Mutating a nanobody against a QacR C-terminal domain-containing protein

Target, the transcription regulator QacR C-terminal domain-containing protein from Pelotomaculum: MFLYLEEQTFTEWWEQLDKIFSHCESVTEKLYAYGDFISGIERPLNSAEREFIGKVGTDSEAGKKFVAIVNKSFENIKKFISEGIASGECRNENLFELSFIISCFYSGLSRYSSYMMDKEASKVLYRKATTLLLHGISPRSGT

Starting nanobody, numbered sequentially along the chain: DVQLQASGGGSVQAGGSLRLSCVASQNILDFILMGWYRQVPGSQRERVALIAFDFTKYAGSVEGRFTISRDNAKNSIYLQMNNLKPEDSAVYYCRALTEDSYWGQGTQVTVSS

Predicted structure:
């Protein structure tokens, strides 16, 4: 039951994100859209996720299925980051490492912002964070 | 339902300046981002400038001559266009991105030699 609900939730989120992305013209726009989307969602399964992994461990059959579900989100992020590398919008770096760092960046915000701030303050925080990220991953002229 | 009203177009001689304005029907802080686009008849619409929070980006052909800015109190963005050239002649559109993309009606800019 938990793994089915978790997979359905991630699928629904990425379906919504894909609709928003269809209006985006660049990775810059996709990153701002992603940050805004994540800042506005509630994750009623967050504590259930932690409890589930704590009970089963990542090496069990159930734990491996959970990791596979989370990896689909990572693959989606990697897909649009690869577009940014190909277009020259992002630095030409190791795609896996860049995408992993970006995934962890937003996941860290998502984990702690839900405890510490309201929805409107969270949206501002994510926009600031996206700006910092873009300054770090964009090609720099003359330097 | 977002409505955008672009204005400030007109005719100017080469080397001149214009300032375009775009007023939104709602708080522009609610938008993911906004931008200015232009279109010459028979061509695709091209992005001229983008503003997202404090991040700005420009097309290479206008960088150093055009400046995008915003005024949150007036729910507006602006495009200051300096040192205009005949190739800048186009219909200029403003855009706002939310869950969907919303477009203003165009304002004509005509730069004569």
């Amino acid at each position: 039951m938990f793994l089915y609900l978790e997979e359905q939730t991630f699928t629904e989120w990425w379906e919504q994100l894909d609709k928003i992305f269809s209006h985006c013209e660049s990775v810059t726009e996709k990153l701002y859209a992603y940050g805004d989307f994540i800042s506005g969602i509630e994750r009623p399964l967050n504590s259930a996720e932690r409890e589930f992994i704590g009970k089963v461990g990542t090496d069990s059959e159930a734990g491996k299925k959970f990791v596979a579900i989370v990896n689909k989100s990572f693959e989606n992020i990697k897909k649009f980051i690869s577009e940014g590398i190909a277009s020259g919008e992002c630095r030409n770096e190791n795609l896996f490492e860049l995408s992993f760092i970006i995934s962890c960046f937003y996941s860290g915000l998502s984990r702690y912002s839900s405890y510490m701030m309201d929805k409107e303050a969270s949206k501002v925080l994510y926009r600031k964070a996206t700006t910092l990220l873009l300054h770090g991953i964009s090609p720099r002229s003359g330097t | 339902d977002v409505q955008l009203q672009a204005s400030g177009g007109g005719s100017v001689q080469a080397g001149g300046s214009l300032r375009l304005s775009c007023v939104a029907s709602q708080n522009i802080l609610d938008f993911i981002l906004m931008g200015w686009y232009r279109q010459v008849p028979g061509s695709q619409r091209e992005r001229v400038a983008l503003i997202a929070f404090d991040f700005t980006k420009y097309a290479g052909s206008v960088e150093g001559r055009f400046t995008i800015s915003r005024d949150n109190a007036k729910n507006s963005i602006y495009l200051q266009m300096n040192n205009l050239k005949p190739e800048d002649s186009a219909v200029y559109y403003c855009r706002a991105l939310t869950e969907d993309s919303y477009w203003g009606q165009g304002t004509q800019v005509t730069v004569s030699s």

All structures and binding outcomes were computational estimates, and none was measured.

1. The first candidate carried Leu33Ser in CDR1, where leucine had rested against the target's Glu29. The variant was predicted to bind better and became the running best. Serine stayed against Glu29 and added a hydrogen bond, although the binder's Arg47 lost its salt bridge to that residue. A small hydroxyl probably suited the carboxylate better than a hydrocarbon side chain had.

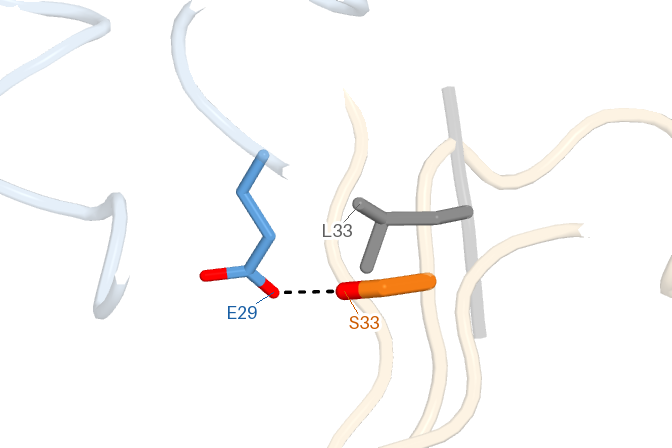
Leu33Ser beside the target's Glu29, with the old side chain gray, the new one orange and target residues blue. Throughout, dashed lines are the polar contacts of just the one model drawn; some don't hold up in repeat predictions, and the text doesn't count them.

2. Phe53Tyr and Phe55Trp in CDR2 were combined with Asp100Glu in CDR3. On the target, Phe53 had touched Tyr32 and Arg127, Phe55 had lain against Thr28, Tyr32, Thr131, Leu134 and His135, and Asp100 had hydrogen-bonded to His23. The substitutions enhanced predicted affinity and were carried forward. Tyr53 also reached Lys128, Trp55 exchanged Thr131 for Ser138, and Glu100 touched His23 without the hydrogen bond. The larger aromatics may have covered the helical surface more fully, but no mutation could be credited alone.

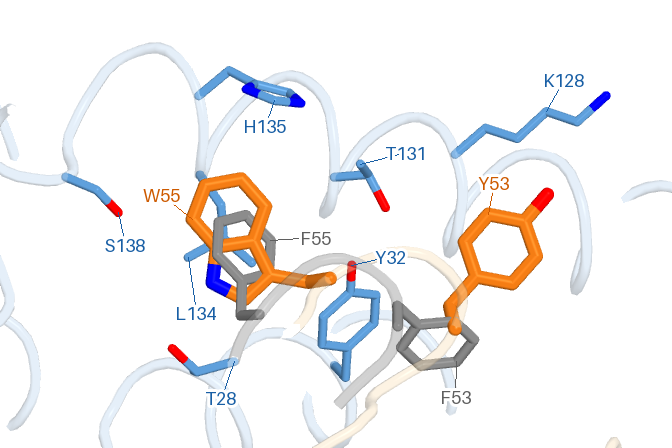
Phe55Trp and Phe53Tyr with the target's Thr28, Tyr32, Lys128, Thr131, Leu134, His135 and Ser138.

3. Phe31Leu, Tyr53Phe and Trp55Leu altered a CDR1 residue whose backbone bonded to the target's Arg127, along with both CDR2 aromatics beside the target's Tyr32. With these mutations, the complex was expected to form far less readily. No reliable pose emerged, so the cost of shrinking each side chain could not be traced.

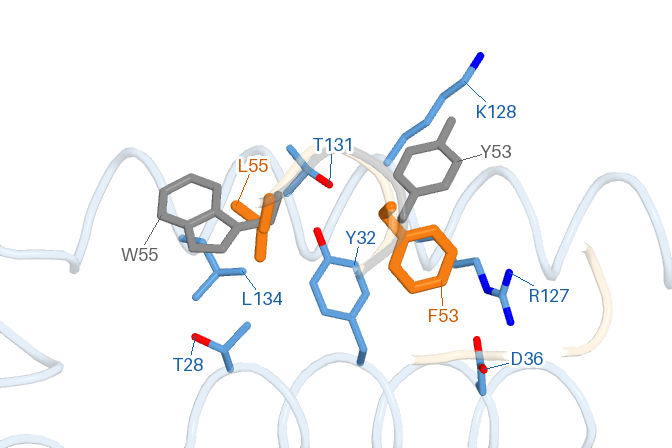
Trp55Leu and Tyr53Phe laid onto the earlier pose, near the target's Tyr32, Arg127, Lys128 and Leu134.

4. Leu29Trp, Ile32Trp and Asp54Tyr came next. Leu29 had made a backbone hydrogen bond to the target's Arg127, Ile32 had sat against its Tyr32 and Ala33, and Asp54 had only grazed the surface. Predicted binding was much worse. Trp32 reached the target's Ile20, Ala33 and Asp36, hydrogen-bonding to the last, and Tyr54 met Lys128 and Thr131. However, binder positions 29 and 31 both lost their backbone bonds to Arg127, suggesting that the added bulk had displaced CDR1.

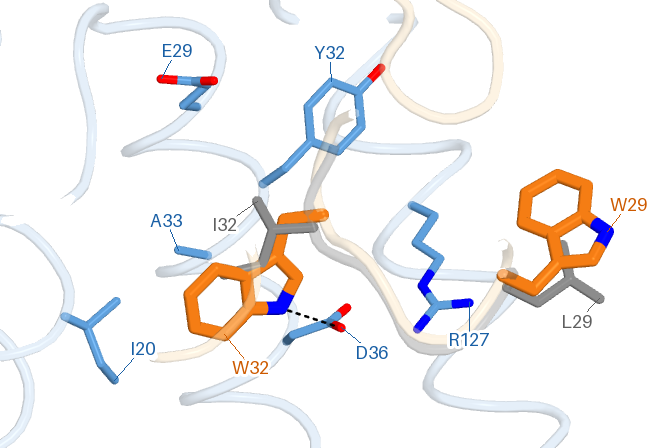
Ile32Trp and Leu29Trp with the target's Ile20, Glu29, Tyr32, Ala33, Asp36 and Arg127.

5. Ile32Met, Ser33His and Trp55Tyr changed the binder's contact with the target's Tyr32 and Ala33, its hydrogen bond to Glu29, and its ring against Leu134 and His135. The substitutions sharply reduced predicted affinity. The nanobody could not be placed with confidence. Histidine may have been too large for the serine's site, but this was not isolated.

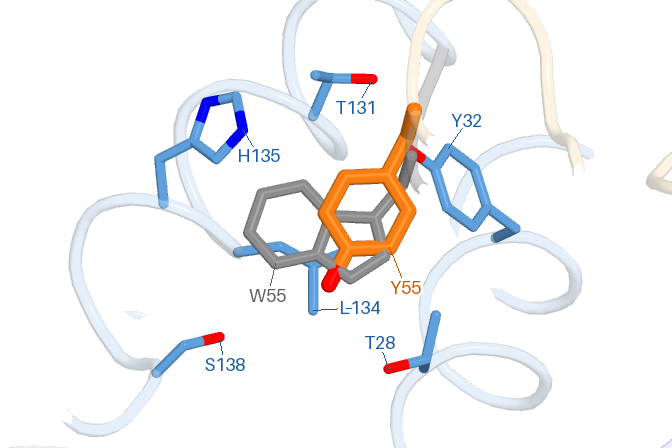
Trp55Tyr with the target's Thr28, Tyr32, Thr131, Leu134, His135 and Ser138.

6. This candidate combined Leu50Met, Tyr53Lys and Leu97Phe. On the target, Leu50 had touched Glu29, Tyr53 had spanned Tyr32, Arg127 and Lys128, and Leu97 in CDR3 had covered His23, Cys24 and Glu29. The complex was predicted to form much less readily. Phe97 kept the leucine's partners, but Met50 shifted to Thr28, Lys53 made little contact, and the binder's Tyr37 and Ala52 lost hydrogen bonds. Repulsion of Lys53 by the target's Arg127 and Lys128 was one plausible cause.

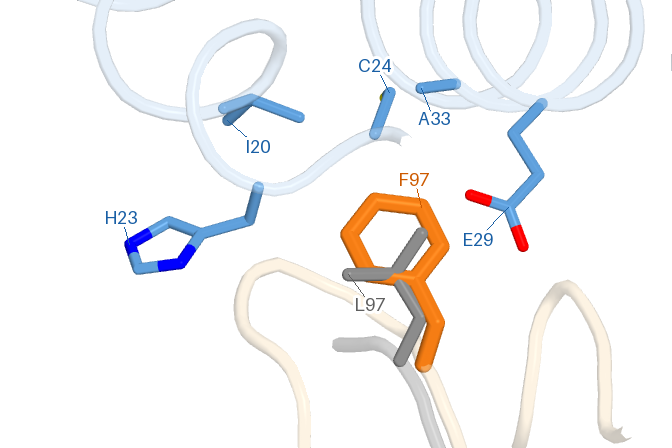
Leu97Phe with the target's Ile20, His23, Cys24, Glu29 and Ala33.

7. Phe31Gly removed the side chain from a residue backbone-bonded to the target's Arg127, while Glu100Asp and Ser101Arg changed residues that touched and skimmed its His23. The variant was modelled as binding far worse. It had no dependable pose to explain why, although glycine might have loosened CDR1.

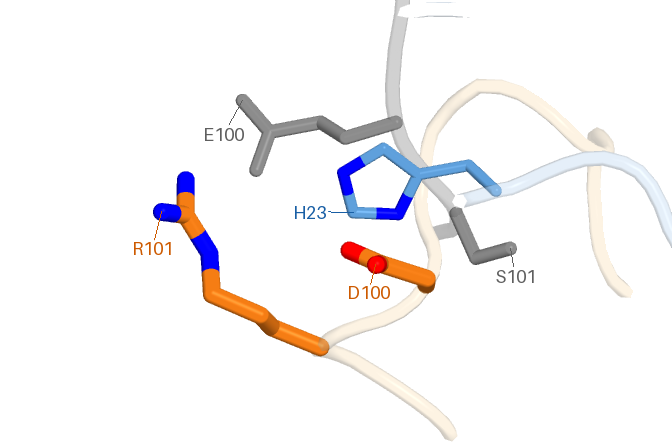
Glu100Asp and Ser101Arg laid onto the earlier pose, beside the target's His23.

8. Tyr53Asp replaced the ring against the target's Tyr32, Arg127 and Lys128, while Asp54Thr and Thr98Arg altered residues with only glancing contacts. The substitutions were roughly neutral for predicted affinity, and the running best was retained. Asp53 still touched Tyr32 and Arg127 and hydrogen-bonded to the target's Thr131, while the other two remained peripheral. A negative charge beside this basic patch may have compensated for the missing ring.

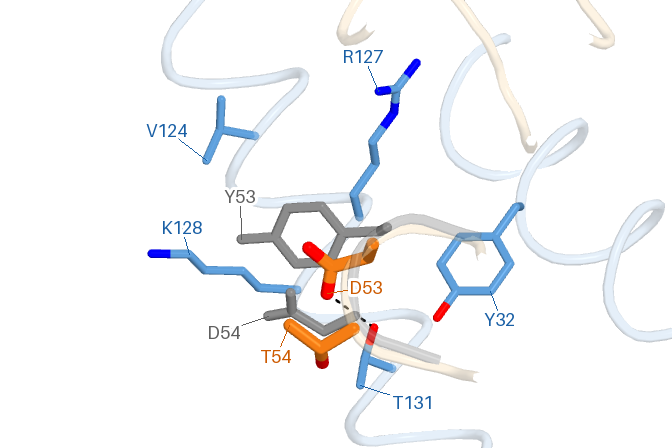
Tyr53Asp and Asp54Thr with the target's Tyr32, Val124, Arg127, Lys128 and Thr131.

9. Trp55Gly alone removed the indole lying against the target's Thr28, Tyr32, Leu134, His135 and Ser138. The complex was expected to form less readily. Glycine made no lasting contact, and the binder's Ala52 lost its backbone bond to the target's Tyr32. New backbone bonds from the binder's Asp30 and Asp54 apparently could not replace the surface that tryptophan had buried.

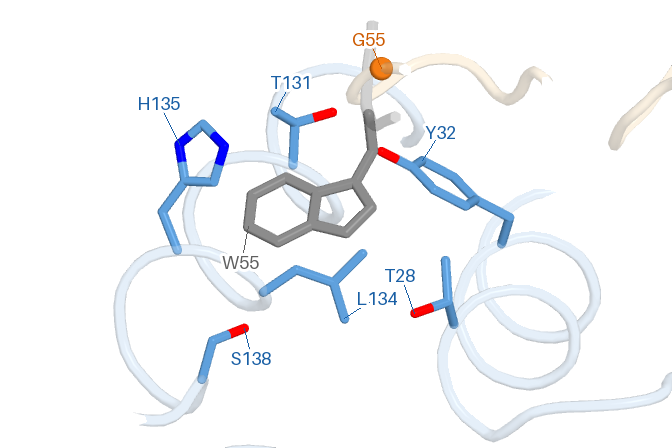
Trp55Gly with the target's Thr28, Tyr32, Thr131, Leu134, His135 and Ser138.

10. Phe31Leu, Ala52Lys and Leu97Arg changed the residues backbone-bonded to the target's Arg127 and Tyr32, and the leucine over its His23, Cys24 and Glu29. Predicted binding was far worse. No trustworthy pose was found. Long, charged side chains may have fitted poorly where alanine and leucine had nestled against the target.

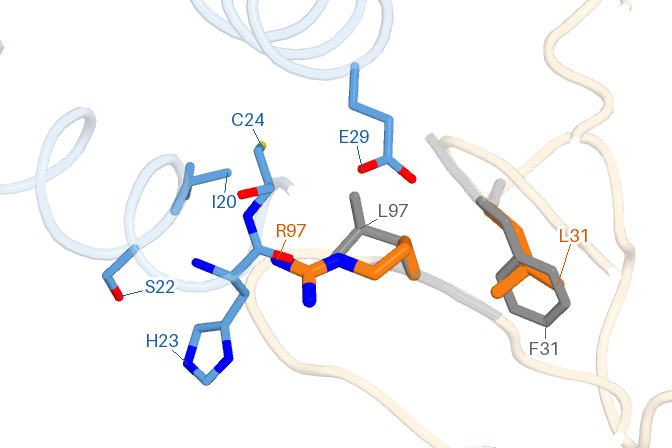
Leu97Arg and Phe31Leu laid onto the earlier pose, with the target's Ile20, Ser22, His23, Cys24 and Glu29.

11. Phe31Tyr, Ile32Leu and Asp54Ser were conservative mutations. Phe31 had bonded through its backbone to the target's Arg127, Ile32 had touched its Tyr32 and Ala33, and Asp54 had lain at the margin. Together they greatly reduced predicted affinity. Leu32 and Ser54 behaved like their predecessors, but Tyr31 lost the bond to Arg127. A small shift in CDR1 may have been responsible, though the contacts explained little of so large a drop.

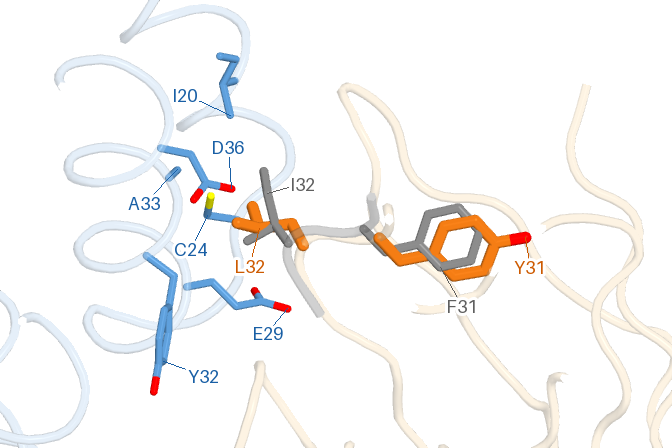
Ile32Leu and Phe31Tyr with the target's Ile20, Cys24, Glu29, Tyr32, Ala33 and Asp36.

12. Arg95Ile replaced a CDR3 arginine that had formed a salt bridge with the target's Glu29 and a hydrogen bond to the backbone of its His23. The complex was predicted to form far less readily. Isoleucine held no steady contact, being short and unable to make either interaction. The binder's Arg47 regained its bridge to Glu29, but this was evidently no substitute.

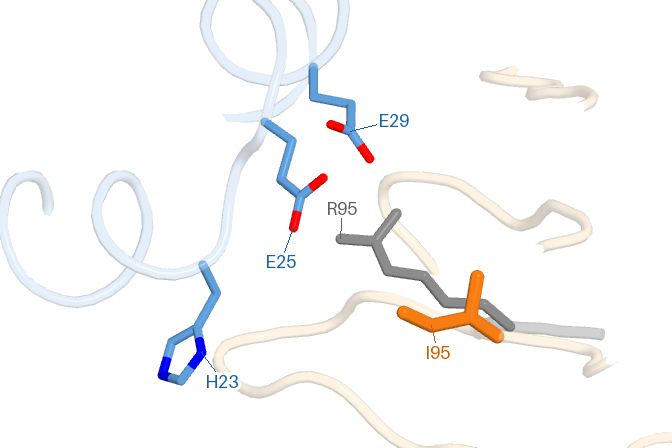
Arg95Ile with the target's His23, Glu25 and Glu29.

13. Trp55Ala cut the ring beside the target's Tyr32, Leu134 and His135 down to a methyl group. The variant was predicted to bind worse. Alanine only brushed the target's Thr28 and Tyr32, and the binder's Ala52 again lost its backbone bond. The agreement with Trp55Gly pointed to lost side-chain surface, rather than glycine's flexibility, as the cause.

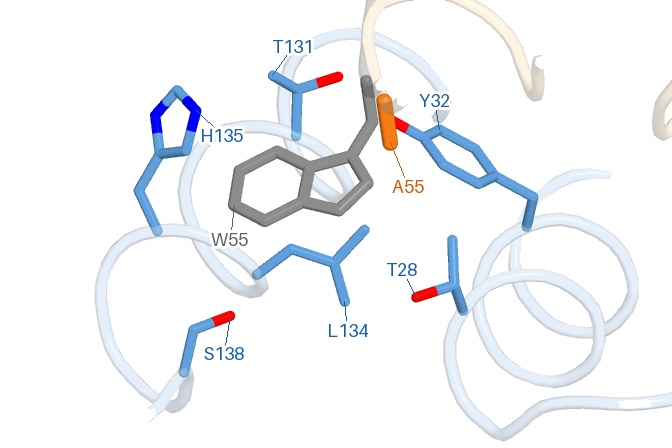
Trp55Ala with the target's Thr28, Tyr32, Thr131, Leu134, His135 and Ser138.

14. Asp30Asn, Lys57Glu and Thr98Phe changed one residue in each CDR. Asp30 had grazed the target's Lys123 and Arg127, Lys57 had formed a salt bridge with its Glu89, and Thr98 had skimmed its Ile20. The substitutions enhanced predicted affinity, giving a new running best. Glu57 gave up the bridge and hydrogen-bonded to the target's Thr28, which Trp55 no longer touched. Asn30 and Phe98 stayed marginal. The new bond may have helped seat CDR2, although Lys57Glu was not tested alone.

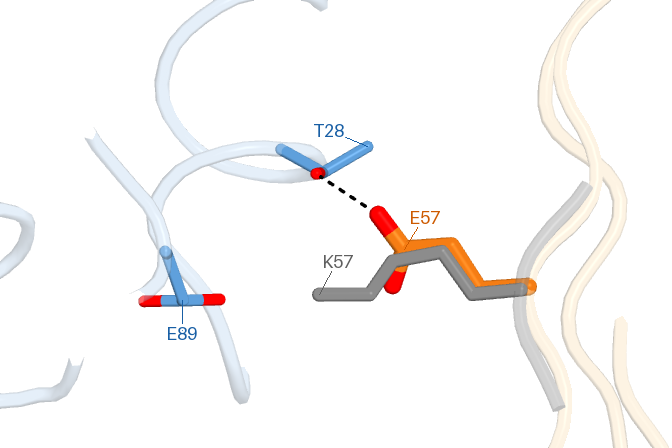
Lys57Glu with the target's Thr28 and Glu89.

15. Trp55Leu, Glu100Val and Ser101Leu put aliphatic side chains in place of the ring against the target's Tyr32, Leu134, His135 and Ser138 and two polar residues near its His23. The complex was expected to form much less readily. Leu55 gained Thr131 but no longer reached His135 or Ser138, and the binder's Ala52 lost its backbone bond. Leu101 met His23 as Val100 withdrew. The smaller residue at 55 probably accounted for part of the loss.

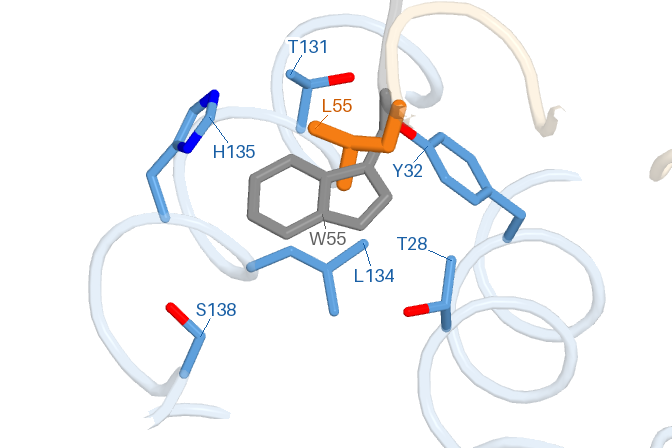
Trp55Leu with the target's Thr28, Tyr32, Thr131, Leu134, His135 and Ser138.

16. Leu97His changed only the leucine covering the target's His23, Cys24 and Glu29. Predicted binding was far worse. Histidine lost Cys24 and hydrogen-bonded to the backbone of His23, while the binder's Arg95 lost its own bond to that backbone and gained a salt bridge with the target's Glu25. The polar ring seemed to disrupt both a nonpolar contact and the arginine's position.

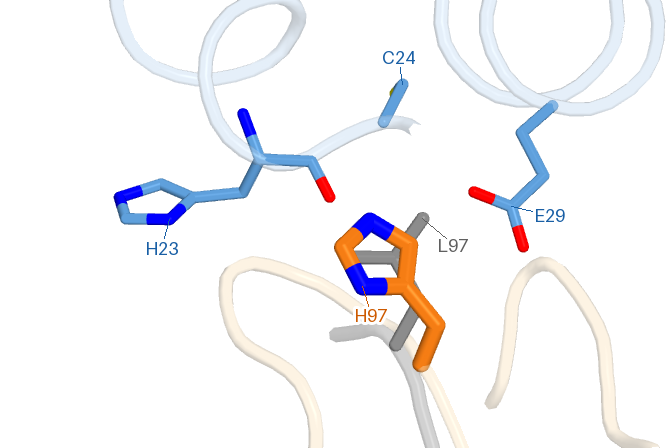
Leu97His with the target's His23, Cys24 and Glu29.

17. Ser33Ile, Asp54Asn and Leu97His altered the hydroxyl bonded to the target's Glu29, a residue scarcely touching its Thr131, and the leucine over its Cys24. The substitutions strongly reduced predicted affinity. No convincing pose resulted. Isoleucine could not supply the serine's hydrogen bond, but Leu97His had already been very costly alone.

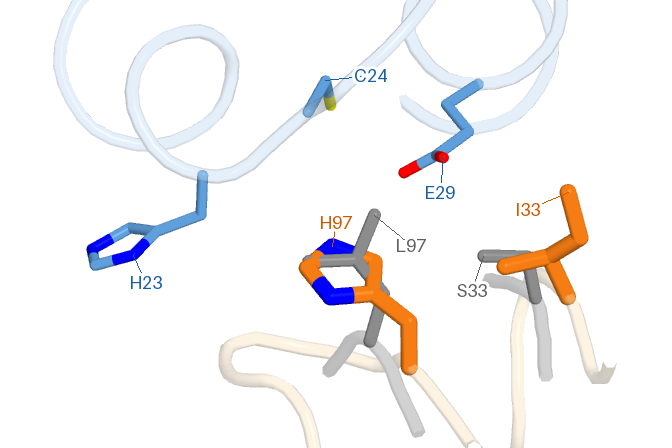
Leu97His and Ser33Ile with the target's His23, Cys24 and Glu29.

18. Leu97Glu put a carboxylate where leucine had touched the target's His23, Cys24 and Glu29. The complex was predicted to form far less readily. Glutamate kept only His23, and a new backbone bond from the binder's Glu99 to that residue did not compensate. As with histidine, nonpolar contact was lost, here probably compounded by repulsion from the target's Glu29.

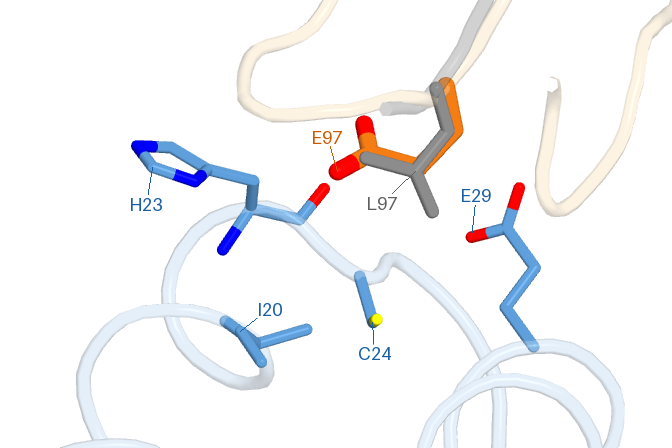
Leu97Glu with the target's Ile20, His23, Cys24 and Glu29.

Candidate 14 was the best overall, with a confidently modelled interface and far better predicted binding than the starting nanobody. It carried Asp30Asn, Leu33Ser, Phe53Tyr, Phe55Trp, Lys57Glu, Thr98Phe and Asp100Glu.

Its sequence: DVQLQASGGGSVQAGGSLRLSCVASQNILNFISMGWYRQVPGSQRERVALIAYDWTEYAGSVEGRFTISRDNAKNSIYLQMNNLKPEDSAVYYCRALFEESYWGQGTQVTVSS

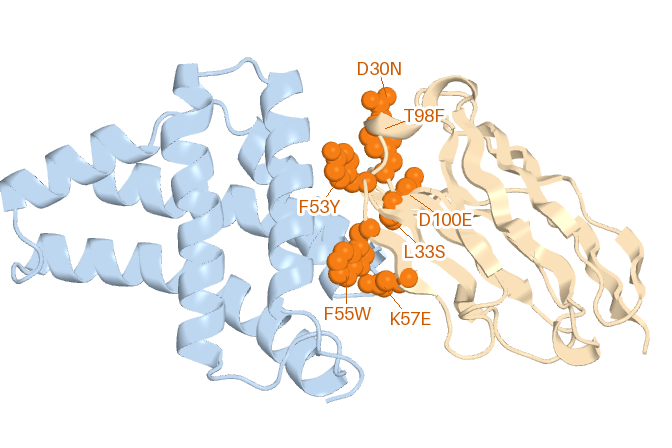
The final complex, with the target pale blue, the binder pale orange and side chains that differ from the start as orange spheres.

The predictions favored a binder that met the target's Glu29 with Arg95 and a small hydroxyl at 33, covered His23 and Cys24 with nonpolar Leu97, and laid a large aromatic, Trp55, against Tyr32, Leu134 and His135. Single mutations supported each of these preferences. The best design also had backbone bonds from binder positions 29 and 31 to the target's Arg127 and from Ala52 to its Tyr32, and a hydrogen bond from Tyr37 to its Glu25. Combined mutations gave weaker support to Glu57 beside the target's Thr28 and to tyrosine, or perhaps aspartate, at 53 beside its basic patch. The predictions argued against removing Arg95, shrinking Trp55 or making position 97 polar, and, less directly, against lysine at 53 or disturbing the CDR1 residues Leu29, Phe31 and Ile32.